Nanobody variants against an Hsp20-type chaperone

The target is an Hsp20-type molecular chaperone from Salinarchaeum sp. Harcht-Bsk1: MGQPSGIDEPTAAGQPSVVVPPIDVYETADEVLIHVDTPGFEEDEIELRADEQTLLVTAVREQEPEEGRSPLLLERPTHLERVVQIPPGADVEGAKATHDDGVCTVTIPKTESRRRRTIAFQ

The starting nanobody, numbered sequentially like the target, is: QVQLQESGGGLVQPGGSLRLSCSASGSSSFIVRMGWYRQALGKQRELVANISYIGITNYIDSVKGRFTISRDNAKNMVYLQMNSLKPEDTAVYFCNAIAQSGPFGQNGEEYWGQGTQVTVSS

The two are predicted to dock like this:
């Protein structure tokens, strides 16, 4: 599975550009589960916005010089941006998110209109 | 399919200004990145500037401080404000967009406009 836009060029100042993080999407009987790789980003650096059709994941951190060190190579991204299309029948109002081990997990319950019904012969 | 339409090109004197606009229309693809490329007579097409959905910009060195890229996400518009124009800025300017498609937004697709001529001459 490829990324939508691949890896962008560095900025003209040599800073890492926006990176599209990898994702996995799973579906269970009751939920849609979305994993987003966010290594090196703290929970408060990650923003999740959703509407009925899309989940936008953004992450921004500052890369400031630390006293006593000069950068020689900076390849780790400071900006992540990914859009995920949400399957129909998901109830975005009930979405929950966790962040653990560099992975952001968004869980979206399915609406009741997605329940299967048994159709009887007469 | 995304369709890109440029406007705002024209003839201007050195030191003058122009503002290019590009609108993206078409089916419901999410536009993760928009930008401008240019191609002068007898030269290869080159990036001028691009901007991510969250507003992270990148410029080639020769336009830094003179050109400003911006976008309006609600309207799927990108703009290039070109100030202090020089004869070497003369080129056809092309709008470019990277869009996400597919059931989860997993596909990345690149689109180009038809181009608009910018001519800087006395």

All structures and effects on binding here are computational predictions, not measurements.

The first variant is Tyr53Phe + Ile98Val. In the binder's CDR2, Tyr53 packs against target Leu56 and hydrogen bonds through its backbone to target Glu81, while Ile98 in CDR3 has no steady contact. The pair is predicted to be neutral, so the starting design remains the current lead. Phe53 keeps both interactions and Val98 still makes none, which suggests that the tyrosine hydroxyl is dispensable.

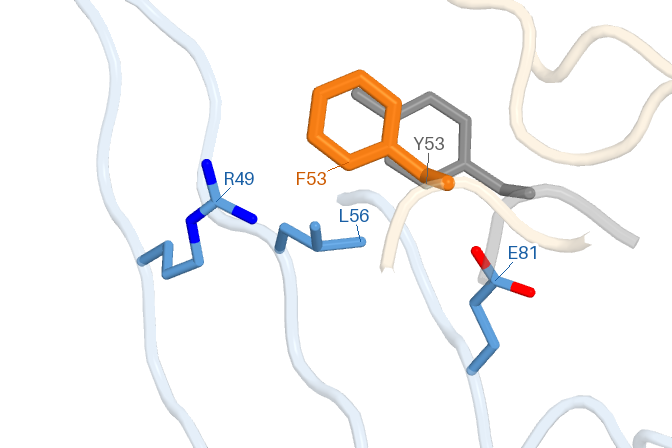
Tyr53Phe is shown with the old side chain in gray, the new one in orange, and target Arg49, Leu56 and Glu81 in blue. Each close-up shows one of several predicted models, with close polar atoms joined by dashes; the description keeps to bonds found in a majority of the models.

In Arg33Ser + Glu109Arg, CDR1 loses an arginine that grazes target Val18, and CDR3 a glutamate with no steady contact. Predicted affinity is about unchanged, and the current lead stays. Ser33 rests on Val18, and Arg109 finds no partner. The pose shifts, and gains, including a backbone hydrogen bond from binder Gly105 to target Arg82, may offset the loss of Tyr53's bond to Glu81.

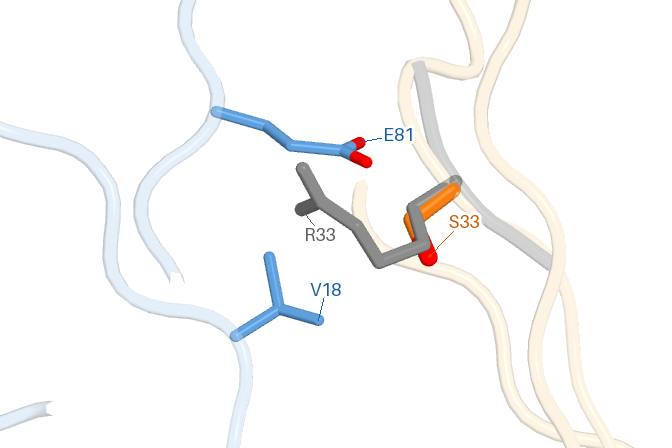
Arg33Ser is shown with target Val18 and Glu81, the old binder laid onto the new pose.

Next comes Ser52Thr + Pro103Gly. Ser52 in CDR2 lies against target Val18, and Pro103 in CDR3 brushes target Gln85. This variant is predicted to be deleterious and is dropped. It has no reliable modelled pose, so the cause is uncertain: threonine's extra methyl may crowd the site, or glycine may loosen a loop that proline stiffens.

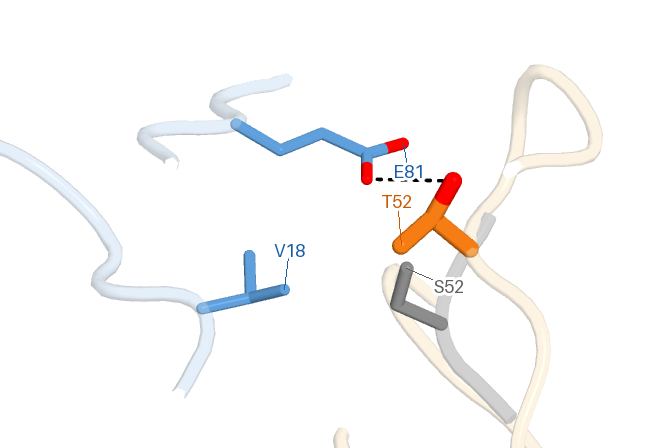
Ser52Thr is shown with target Val18 and Glu81.

Ile54Lys + Asn107Met changes a CDR2 isoleucine that packs against target Thr58 and Glu81, with a backbone hydrogen bond to the latter. Asn107 in CDR3 makes no steady contact. Predicted affinity decreases, and the variant is set aside. The binder cannot be placed with confidence. A flexible, charged lysine may cover these strand residues less well than compact isoleucine, though Met107 could also contribute.

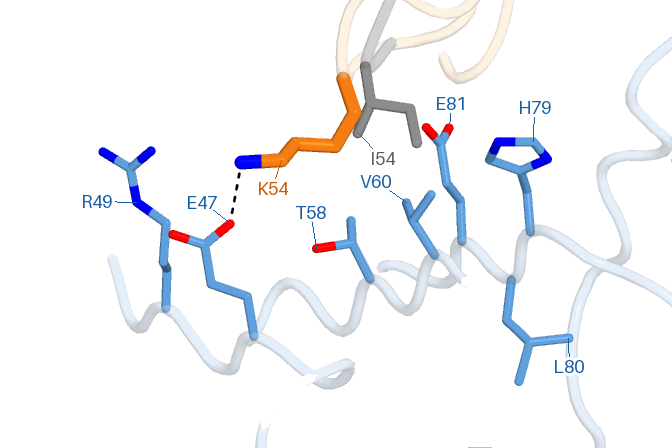
Ile54Lys is shown among target residues including Arg49, Thr58, Val60 and Glu81.

Arg33Tyr + Asn58Thr + Ile98Leu alters all three binding loops. Of the old residues, Arg33 grazes target Val18 and the others have no steady partner. The combination is predicted to be beneficial and becomes the current lead. Tyr33 packs against target Pro16, Thr58 hydrogen bonds to target Ser17, and Leu98 just reaches target Val20. The shifted pose adds hydrogen bonds from binder Ser52 to Glu81 and from the Gly105 backbone to Arg82. A fuller hold on the target's N-terminal loop may help, but no single replacement can be credited.

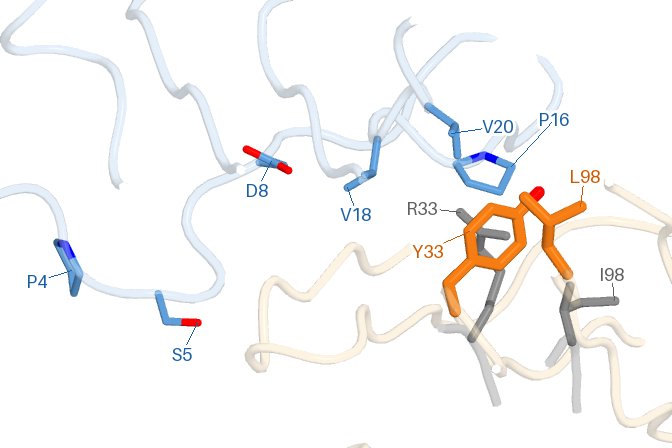
Arg33Tyr and Ile98Leu are shown with target residues including Pro16, Val18 and Val20.

With Phe30Asp + Thr57Val, CDR1 gives up a ring that sits on target Val83, and CDR2 a threonine with no steady contact. Predicted affinity falls, so neither replacement is kept. The binder adopts a different pose in which neither new residue holds the target. Aspartate is probably a poor partner for the nonpolar valine.

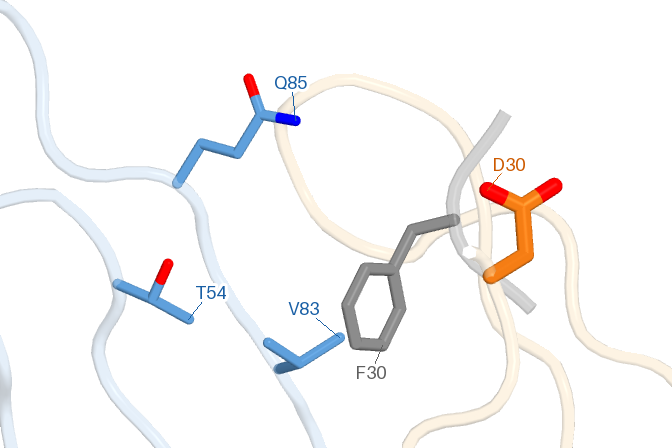
Phe30Asp is shown with target Thr54, Val83 and Gln85.

Tyr53Ile + Gly102Ser replaces the binder's ring on target Leu56 and a CDR3 glycine that skims target Gln85. The pair is predicted to be strongly deleterious and is discarded. No convincing pose emerges. Since phenylalanine is tolerated at 53, that site may need a flat ring rather than just a hydrophobic group. Serine could also restrict a turn that glycine allows.

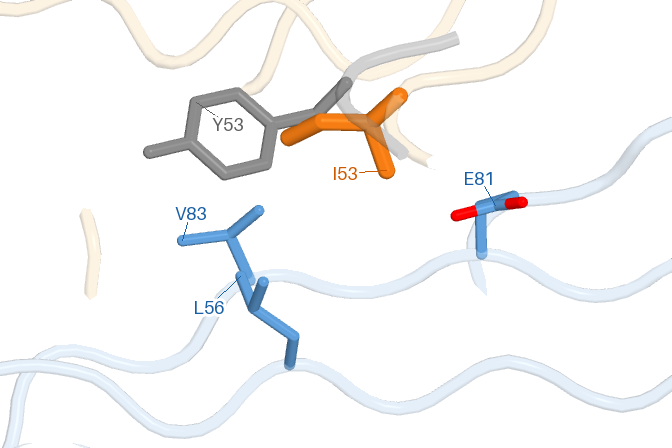
Tyr53Ile is shown with target Leu56, Glu81 and Val83.

Gln100Val + Gln106Val lies wholly in CDR3, where Gln100 hydrogen bonds to the backbone of target Val83 and Gln106 lightly touches target Arg82. Predicted affinity decreases sharply, and the current lead stands. The modelled placement is too uncertain to interpret. Valine is short and branches near the backbone, so it may lack reach at 100 or distort the loop at either site.

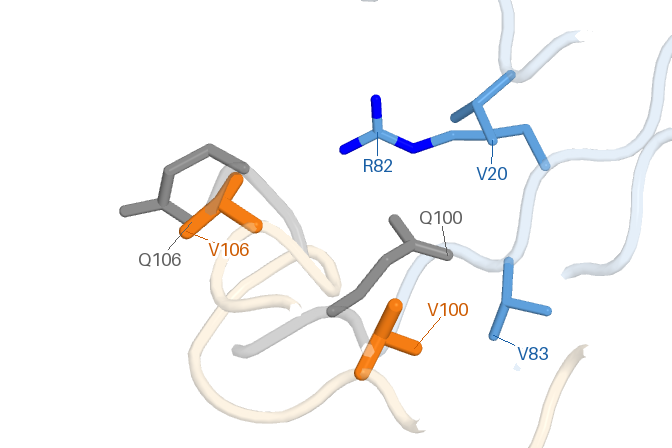
Gln100Val and Gln106Val are shown with target Val20, Arg82 and Val83.

In Gly105Phe + Gln106Ala, both old CDR3 residues meet target Arg82, the glycine by a backbone hydrogen bond and the glutamine only faintly. Predicted affinity increases, making this the current lead. Phe105 keeps the bond and adds packing against target Val83 and Gln85, while Ala106 remains peripheral. Binder Phe104 gains a backbone hydrogen bond to Gln85. Covering the strand with a ring is a plausible explanation, although the two replacements are not tested apart.

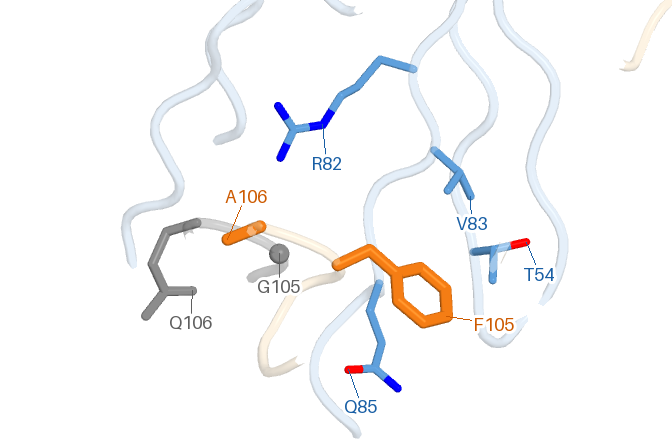
Gly105Phe and Gln106Ala are shown with target Thr54, Arg82, Val83 and Gln85.

Ser52Asn + Ile54Asp + Phe104Val changes three engaged binder residues. Ser52 touches target Val18 and hydrogen bonds to Glu81, Ile54 rests on target Thr58 and Glu81, and Phe104 covers target Val25 and Pro87 while its backbone bonds to Gln85. A large predicted loss of affinity rules the variant out. It yields no dependable pose. Asn52 may be too bulky, Asp54 may repel Glu81, and Val104 offers less nonpolar surface.

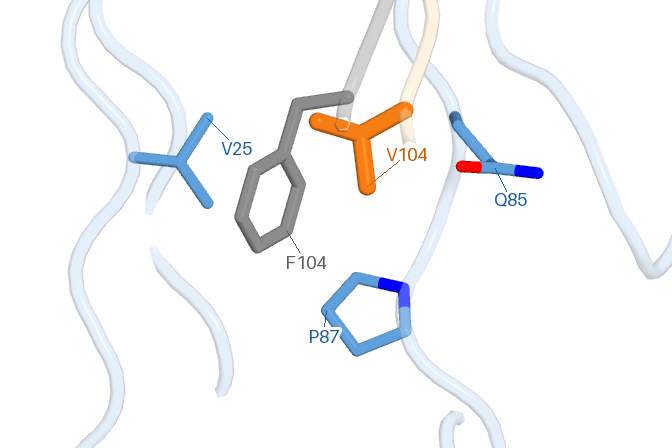
Phe104Val is shown with target Val25, Gln85 and Pro87, the variant laid onto the earlier design's pose.

The next variant is Ile54Lys + Gln100Met + Phe105Arg. Binder Ile54 lies on target Thr58 and Glu81, Gln100 packs and hydrogen bonds at target Val83, and Phe105 covers Val83 and Gln85 with its backbone bonded to Arg82. The set is predicted to be strongly deleterious and is not retained. Again the pose is unresolved. Two hydrophobic contact residues become charged, a likely cost, and the effect of Met100 cannot be separated from theirs.

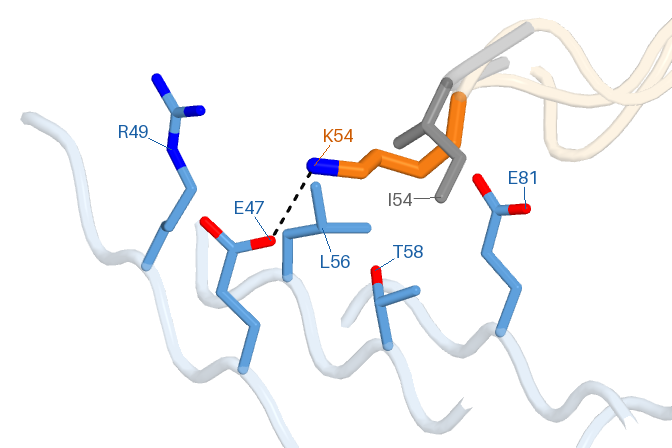
Ile54Lys is shown with target Glu47, Arg49, Leu56, Thr58 and Glu81.

Val32Leu + Tyr33Arg changes CDR1 neighbors that pack against target Val20 and Pro16, respectively, and restores the original arginine. The result is predicted to be beneficial, and it takes over as the current lead. Leu32 now meets target Glu81, and Arg33 lies on target Val18. As the pose shifts, binder Ile54 gains His79 and Leu98 gains Val18, while some contacts disappear, including Thr58's bond to target Ser17. Leucine's longer reach to the strand may help, and the tyrosine appears unnecessary.

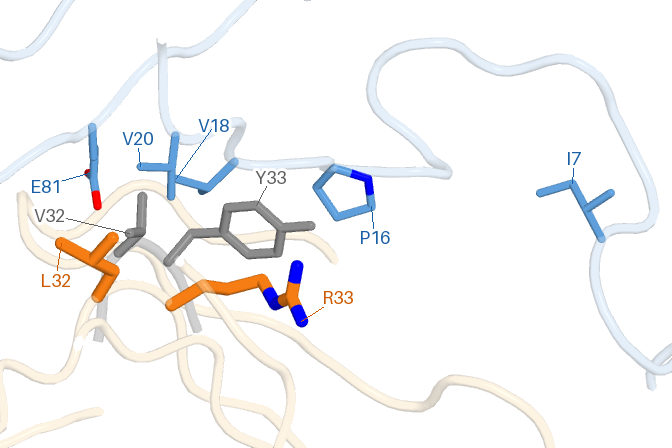
Tyr33Arg and Val32Leu are shown with target residues including Pro16, Val18, Val20 and Glu81.

In Arg33Asn + Thr58Asn, the outgoing binder residues rest on target Val18 and Pro16, respectively. The change is predicted to be neutral, leaving the current lead in place. Each asparagine keeps its predecessor's contact, though Ile54 slips off target His79. These positions facing the target's loop seem to accept varied side chains.

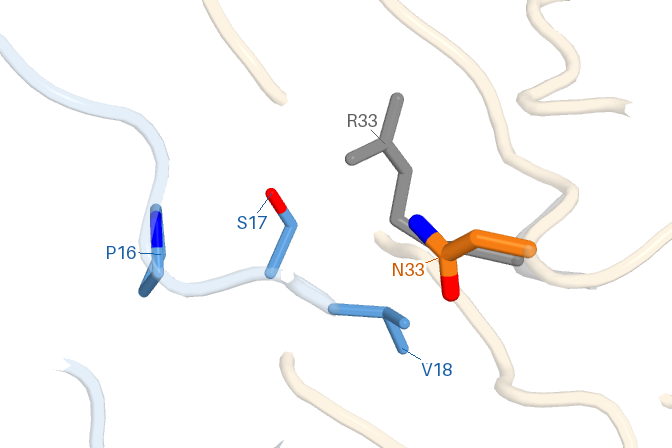
Arg33Asn is shown with target Pro16, Ser17 and Val18.

Phe30Leu + Leu32Tyr + Phe105Gly replaces two binder rings that pack against target Val83, along with the leucine on target Glu81. Predicted affinity drops steeply, and the variant is rejected. Leu30 and Tyr32 both contact Val83, but Gly105 only skims the strand and loses the backbone bond to Arg82. Several CDR1 and CDR2 contacts also vanish, although Phe104 gains packing on target Val25 and Pro87. This fits a useful role for Phe105 without isolating it.

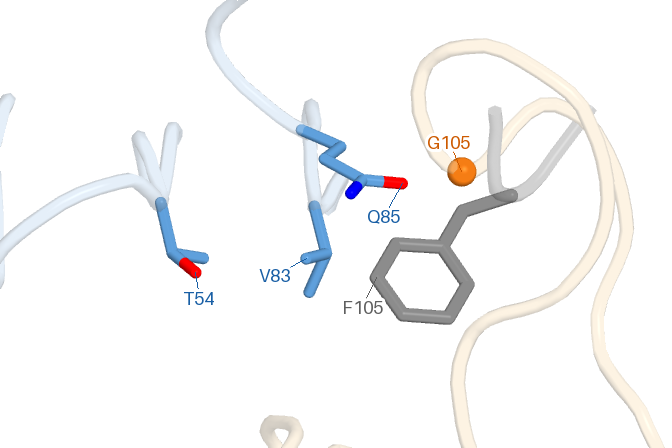
Phe105Gly is shown with target Thr54, Val83 and Gln85.

Ser28Asn + Gln100Met pairs a CDR1 serine that has no steady contact with the CDR3 glutamine that packs against target Arg82 and Val83 and bonds to the Val83 backbone. Predicted affinity rises, and the variant becomes the current lead. Asn28 stays clear of the target, while Met100 packs against Val83 without the hydrogen bond. In the shifted pose, binder Leu32 also reaches Val83 and Phe30 gains target Thr54, though a few contacts elsewhere are lost. Methionine may complete a nonpolar cluster around Val83, but an indirect effect of Asn28 remains possible.

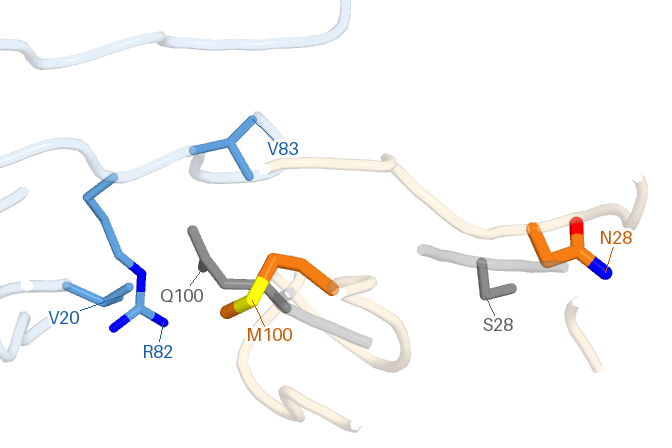
Gln100Met and Ser28Asn are shown with target Val20, Arg82 and Val83.

The best design overall carries Ser28Asn + Val32Leu + Asn58Thr + Ile98Leu + Gln100Met + Gly105Phe + Gln106Ala. It has a confidently modelled interface and is predicted to bind far better than the start: QVQLQESGGGLVQPGGSLRLSCSASGSNSFILRMGWYRQALGKQRELVANISYIGITTYIDSVKGRFTISRDNAKNMVYLQMNSLKPEDTAVYFCNALAMSGPFFANGEEYWGQGTQVTVSS

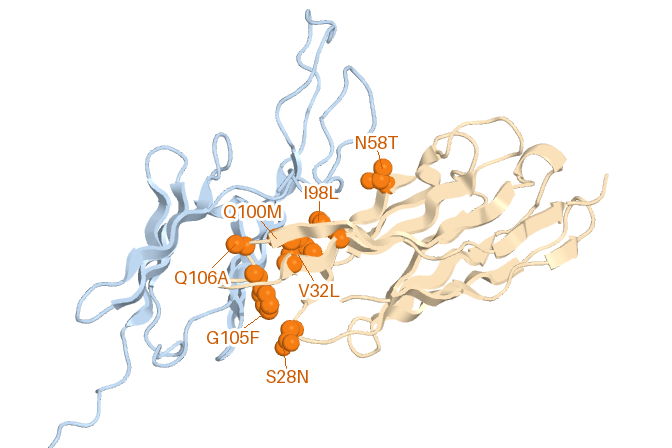
The final complex is shown with the target in pale blue, the binder in pale orange, and side chains that differ from the start as orange spheres.

The predictions favor a binder that covers the target's strands with hydrophobic side chains and secures them with backbone hydrogen bonds. Target Val83 is the center, surrounded by binder Phe30, Leu32, Met100 and Phe105. In CDR3, Phe104 covers target Val25 and Pro87, and the backbones of 104 and 105 bond to target Gln85 and Arg82. In CDR2, the favored arrangement is a small serine at 52 bonding to target Glu81, an aromatic ring at 53 on target Leu56, and isoleucine at 54 on target Thr58, with the backbones of 53 and 54 also holding Glu81. Binder Ile56 adds packing on target Val18 and His79, while positions 33 and 58 allow more variety.

The predictions disfavor variants that put charge at binder positions 30, 54 or 105, enlarge Ser52, remove the rings at 53, 104 or 105, or combine valines at 100 and 106. Because every replacement comes with others, these preferences are inferences from combinations.